User: The target is a PqqD family protein from Phocaeicola, possibly a single domain of it, and the binder is a nanobody.

Target sequence: MKNDKIRPKNGLQLRKIGDRYMIVDSVDGATNLCDVYSLNRTAARIWEYIGENASTFDELAGWLCDTYAVEKETLTRDLERLLVQWETEGLITLIPNG

Starting nanobody: QVQLVESGGGVVQTGDSLMLSCTVSGHTSSIYTMGWFRQTPRKQREFVAAITILFGVTIYGNSVKGRFTVSRDNAKNMVYLRMNSLKPEDTAVYFCAVGTSADRDFTPPEGVDYWGQGTQVTVSS

Where is the site?

Expert: It spans the target's helical residues T42, A43, I46, E73, T74, L75, R77, D78, L79, R81, L82 and Q85, plus loop residues N40, Y68, V70 and E71. All structures and binding effects here are computed, not measured. The starting nanobody, our first reference, has no reliably predicted pose. Its numbering is sequential, with no antibody scheme applied.

User: Would you expect L54T/A102Q to loosen the binder's hold on the target?

Expert: Yes, the predicted hold loosens. The edits put polar side chains in place of nonpolar ones in CDR2 and CDR3. Neither design docks convincingly, so contacts cannot say why.

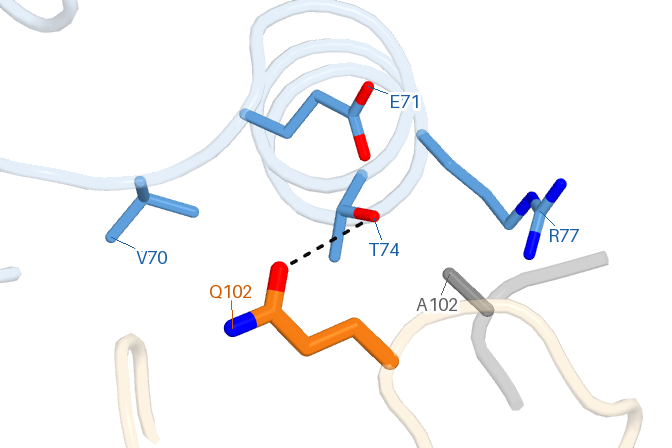
A102Q near target V70, E71, T74 and R77, with the old side chain gray, the new one orange and target residues blue. Here and below, any dashes link polar atoms that lie close in one sampled model; the text follows the consensus of the predictions, so the two can differ.

User: True or false: L54N/G56N would cost some predicted binding.

Expert: True. In CDR2, polar asparagines replace a greasy leucine and a flexible glycine. The pose stays uncertain, and either edit could be responsible.

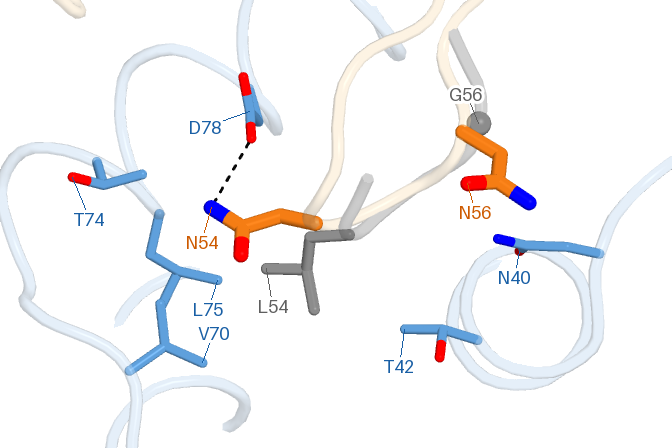
L54N/G56N with target N40, T42, V70 and D78.

User: Does the T52D/V57K variant bind less well than the reference?

Expert: Yes, less well in the prediction. It adds opposite charges to CDR2. Charges are costly to bury without partners, but there is no trustworthy pose in which to check that.

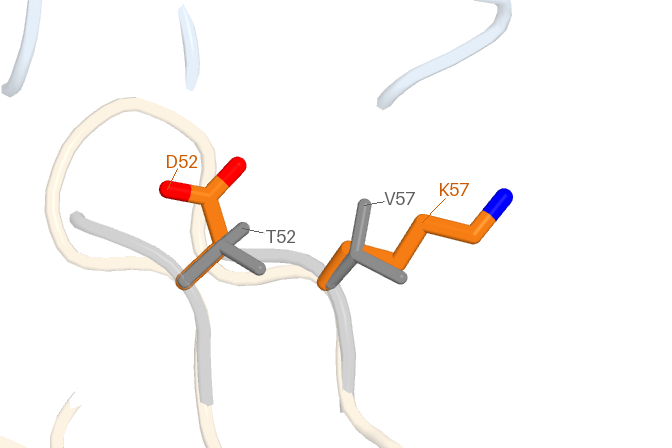
T52D/V57K, with no target residue close enough to draw.

User: Would you expect F55W alone to loosen the hold?

Expert: Yes, the modelled hold is looser. A larger aromatic ring at this CDR2 position still leaves the binder without a settled pose, so extra bulk appears not to help.

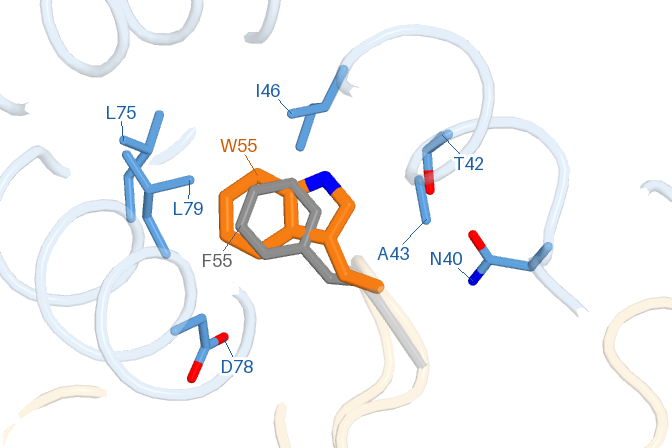
F55W among target T42, I46, L75, D78 and L79.

User: True or false: I53T/F55Y would cost some binding.

Expert: True, predicted binding is lost. Each edit brings a hydroxyl into CDR2, and position 55 stays aromatic. Placement remains too uncertain to explain the loss.

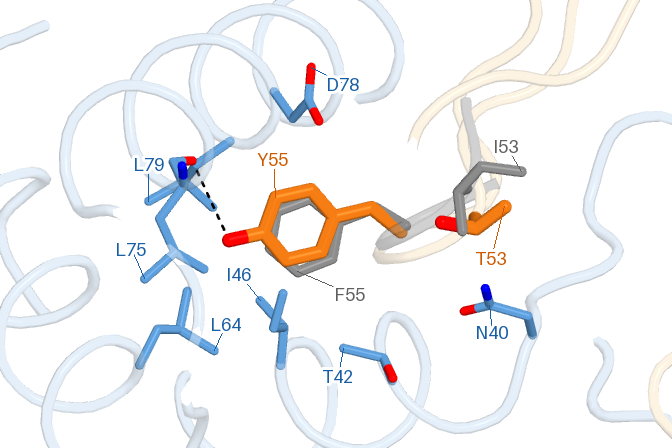
I53T/F55Y with target N40, T42, I46 and L79.

User: Does the F55L variant bind less well than the reference?

Expert: No, it is predicted to bind better, and it becomes the reference. A credible pose emerges, with the binder's L55 nestled against target T42, D78 and L79. Leucine is still hydrophobic, but smaller and more pliable than phenylalanine, so it probably fits between these helices where rings fit poorly.

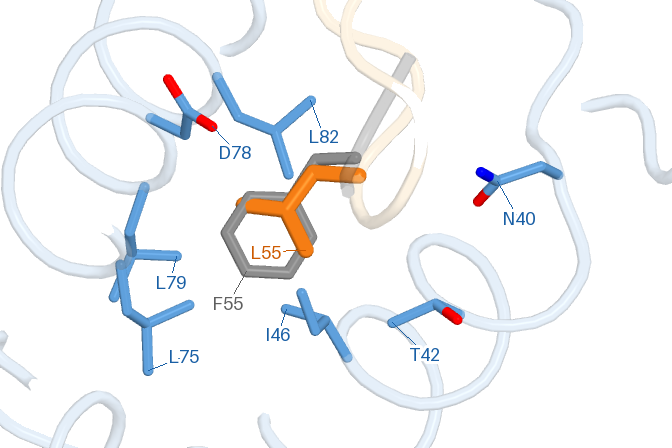
F55L among target T42, I46, D78, L79 and L82.

User: Would you expect L54R/L55H to loosen the hold?

Expert: Yes, the predicted hold loosens sharply and the pose becomes unreliable. In the reference, the binder's L54 rests on target T42, Y68 and V70, while its backbone hydrogen-bonds to N40 and T42. Arginine and histidine replace both neighboring leucines, probably spoiling a hydrophobic anchor.

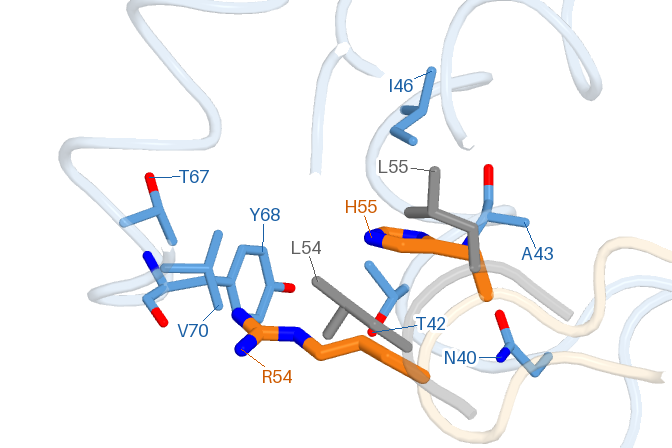
L54R/L55H overlaid on the earlier pose, near target N40, T42, Y68 and V70.

User: True or false: L55K/G56E would cost some binding.

Expert: True, much predicted binding is lost, along with any dependable pose. Lysine puts a charge where the binder's L55 meets target T42, D78 and L79. Glutamate adds charge and bulk where G56 only brushes target N40. Either could disrupt the fit.

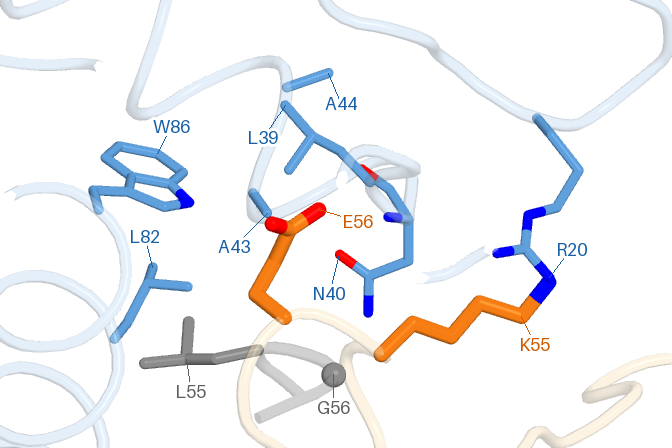
L55K/G56E overlaid on the earlier pose, near target N40, A43, L82 and W86.

User: Does the I53H/T58N variant bind less well than the reference?

Expert: Yes, it is predicted to bind less well and has no clear pose. The binder's I53 only grazes target N40, and T58 bonds to Q85 through its backbone. Neither side chain makes much contact, so the cause may lie in CDR2's shape.

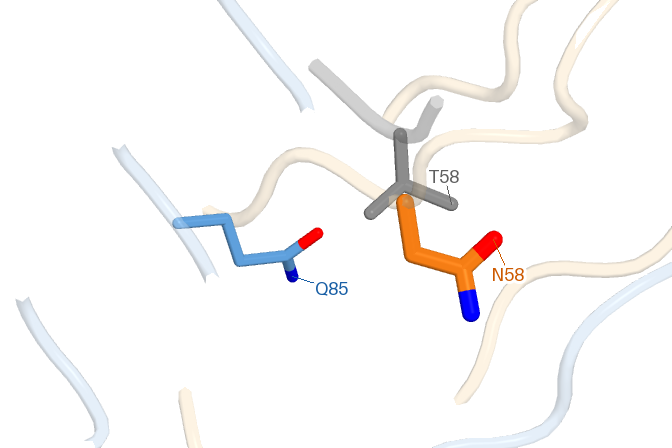
T58N beside target Q85.

User: Would you expect Y32H/P108G to loosen the hold?

Expert: No, the predicted hold tightens, and both edits carry forward. In CDR1, Y32 leans on target T74, whereas histidine hardly reaches it. Position 108 in CDR3 has no lasting target contact either way. Contacts don't explain the gain, though glycine might let CDR3 settle differently.

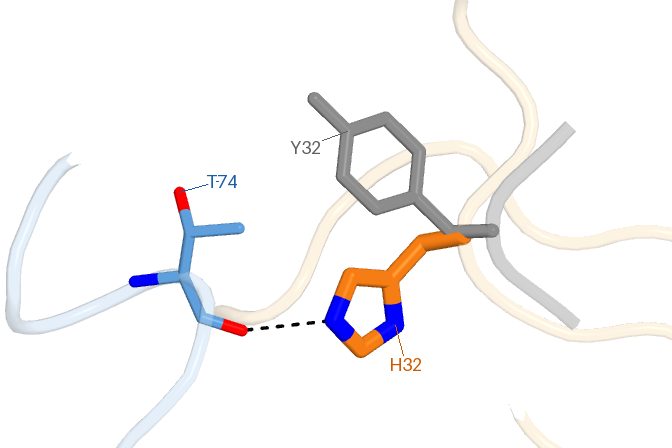
Y32H beside target T74.

User: True or false: A102S/D103S would cost some binding.

Expert: False; it gains predicted binding and becomes the reference. In CDR3, A102 simply sits against target T74, while S102 hydrogen-bonds to E71 and makes a backbone bond to T74. Position 103 skims target E73 and R77 before and after. The new bonds may help, as may removing a negative charge near E73.

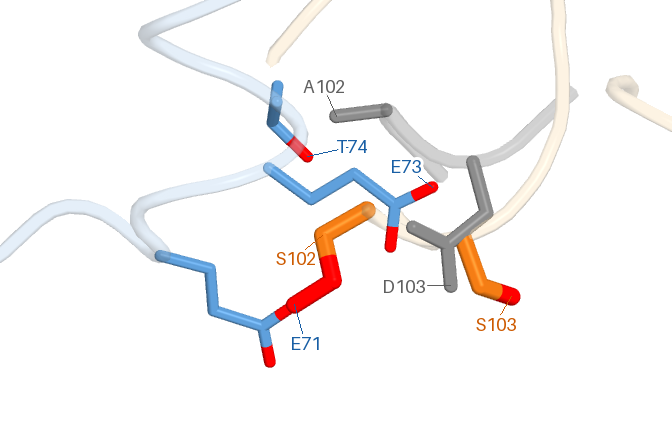
A102S/D103S with target E71, E73 and T74.

User: Does the R104G/D113E variant bind less well than the reference?

Expert: No, about as well in the prediction, and the reference stays. In CDR3, R104's backbone bond to target R77 fades to a faint contact, while position 113 stays off the interface. The binder also loses T52's hydrogen bond to target D78 and L55's contact with I46, so these seem dispensable here.

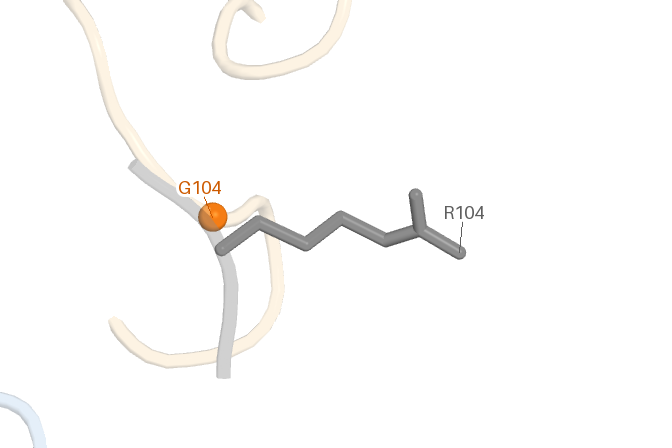
R104G, with no target residue close enough to draw.

User: Would you expect L54T/S102R to loosen the hold?

Expert: Yes, the predicted hold is far looser, with no secure pose. Threonine shortens the binder's side chain against target T42, Y68 and V70, and bulky arginine replaces the serine bonded to E71. Although arginine could pair with glutamate, this combination shows no such benefit.

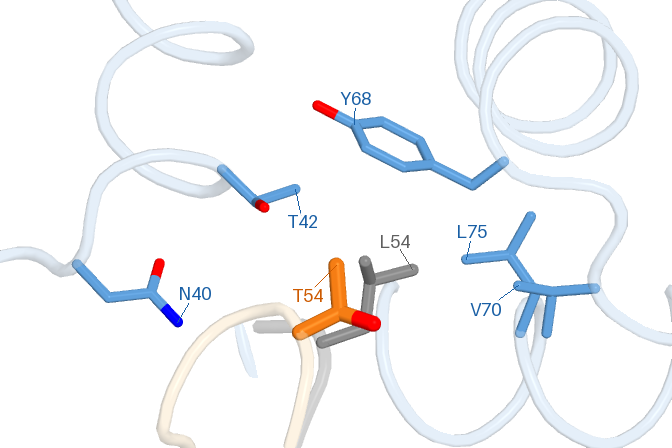
L54T overlaid on the earlier pose, near target N40, T42, Y68 and V70.

User: True or false: S102L/R104S would cost some binding.

Expert: True, predicted binding drops. The binder's L102 lies against target E71 and T74 and makes a backbone bond to R77, but serine's bonds to E71 and T74 are gone. S104 loses R104's bond to R77. Since the earlier R104G variant tolerates that loss, position 102 is the likelier cause.

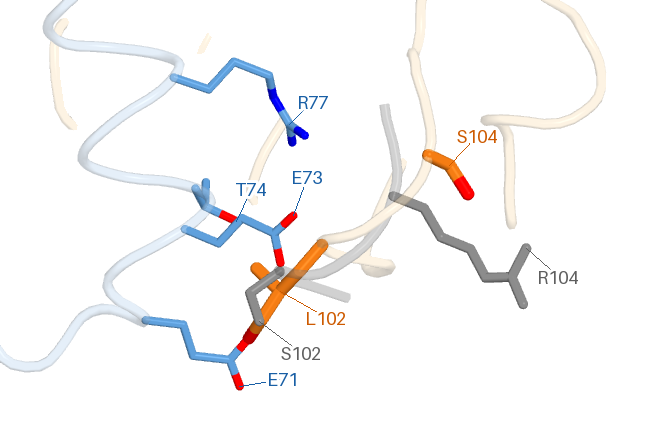
S102L/R104S with target E71, E73, T74 and R77.

User: Does the I59L/R104Y variant bind less well than the reference?

Expert: Yes, less well as modelled. In CDR2, L59 lies against target R81 as isoleucine does, while Y104 gives up the backbone bond to R77. The binder's S102 gains a hydrogen bond to T74, but the T52 bond to D78 and L55 contact with I46 disappear. The R104G variant tolerates the same losses, so the cause is unclear.

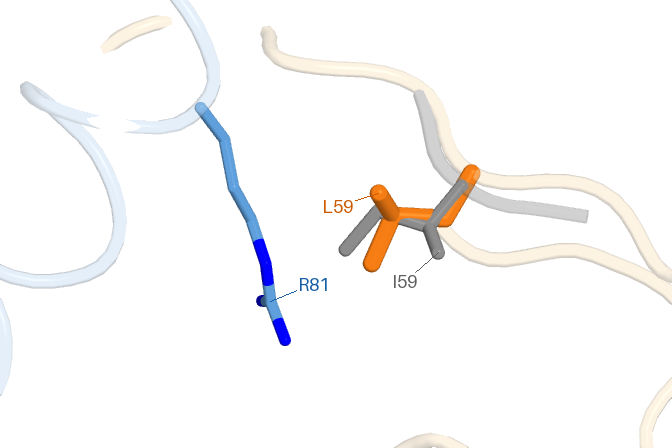
I59L beside target R81.

User: Would you expect V57L/S102L to loosen the hold?

Expert: Yes, the predicted hold loosens greatly, and the pose is no longer dependable. Leucine enlarges the CDR2 valine that touches target L82, and S102L removes the hydroxyl suited to E71. Both S102L variants fare worse, but this pairing cannot show what V57L does alone.

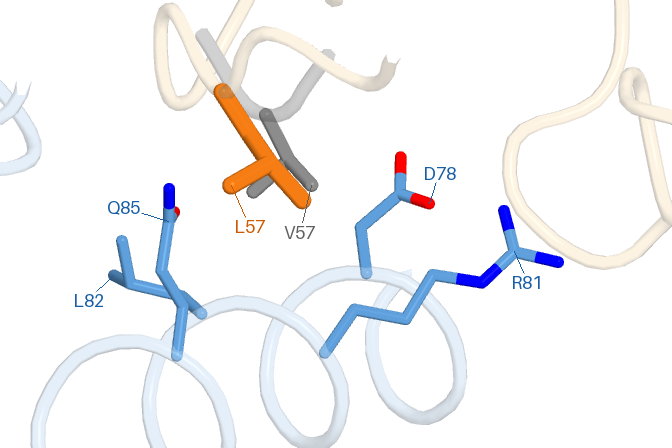
V57L with target D78, R81, L82 and Q85.

User: True or false: V57L/S103G would cost some binding.

Expert: False; predicted binding improves, and both edits join the reference. Where valine touches only target L82, L57 spreads across D78, R81, L82 and Q85. G103 turns a glancing contact with R77 into a backbone bond, and the binder's D105 now lies against R77 too. These gains seem to outweigh losing T52's bond to D78 and L55's contacts with I46 and L79. Evidently L57 can fit, though neither edit earns the credit alone.

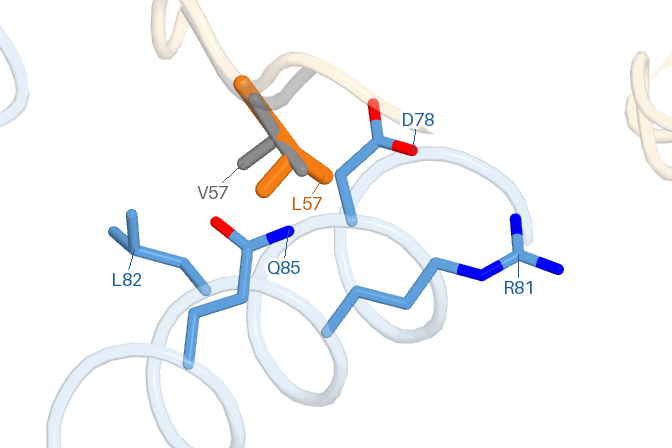
V57L with target D78, R81, L82 and Q85.

User: Does the R104L/D105H variant bind less well than the reference?

Expert: Yes, it is predicted to bind less well. In CDR3, H105 still touches target R77 but loses aspartate's salt bridge to R81. L104 rests on R81 instead of bonding to R77. The binder's G103 also loses its R77 bond, L57 leaves Q85 and I59 leaves R81. New packing by L55 on L75 and L79, and by S102 on T74, apparently cannot compensate.

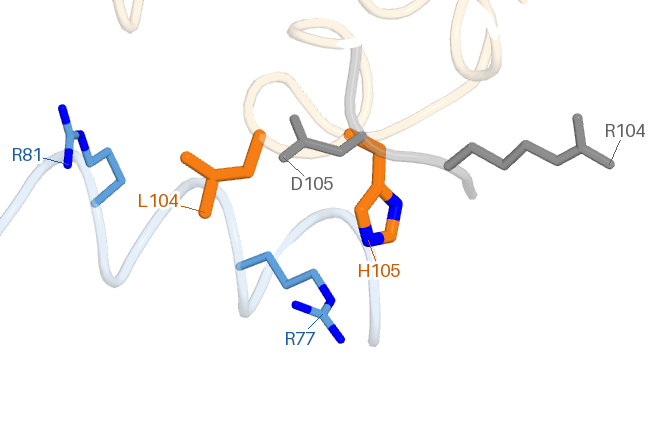
R104L/D105H with target R77 and R81.

User: Which design is best overall?

Expert: The one carrying Y32H/F55L/V57L/A102S/D103G/P108G. It is predicted to bind far better than the start, though confidence in its interface is only moderate.

Final sequence: QVQLVESGGGVVQTGDSLMLSCTVSGHTSSIHTMGWFRQTPRKQREFVAAITILLGLTIYGNSVKGRFTVSRDNAKNMVYLRMNSLKPEDTAVYFCAVGTSSGRDFTGPEGVDYWGQGTQVTVSS

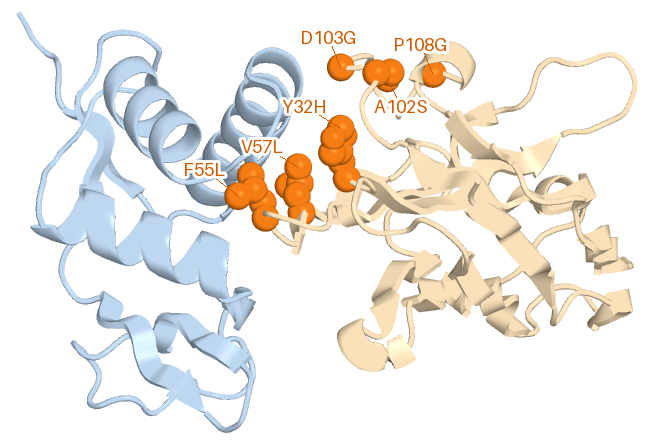
The final complex, with the target pale blue, the binder pale orange and side chains that differ from the start as orange spheres.

User: What does this target want from a binder?

Expert: The predictions favor a hydrophobic, nonaromatic CDR2. Binder L54 covers target T42 and Y68, L55 meets D78 and L82, L57 spans D78, R81, L82 and Q85, and I59 rests on R81. Backbone bonds from L54 to N40 and T42, and from T58 to Q85, secure the loop. Leucine at 55 has the clearest support, because that edit is tested alone.

In CDR3, they favor small residues at 102 and 103, backbone bonds from 103 and 104 to target R77, and an acidic 105 opposite R81. Serine suits 102, although its bonds do not persist in the final pose. In CDR1, H32 adds a contact with T74.

The predictions disfavor rings or charge at 55, polar replacements at 54, bulk at 102 and loss of the acid at 105. Most of those warnings come from paired edits, so they remain inferences.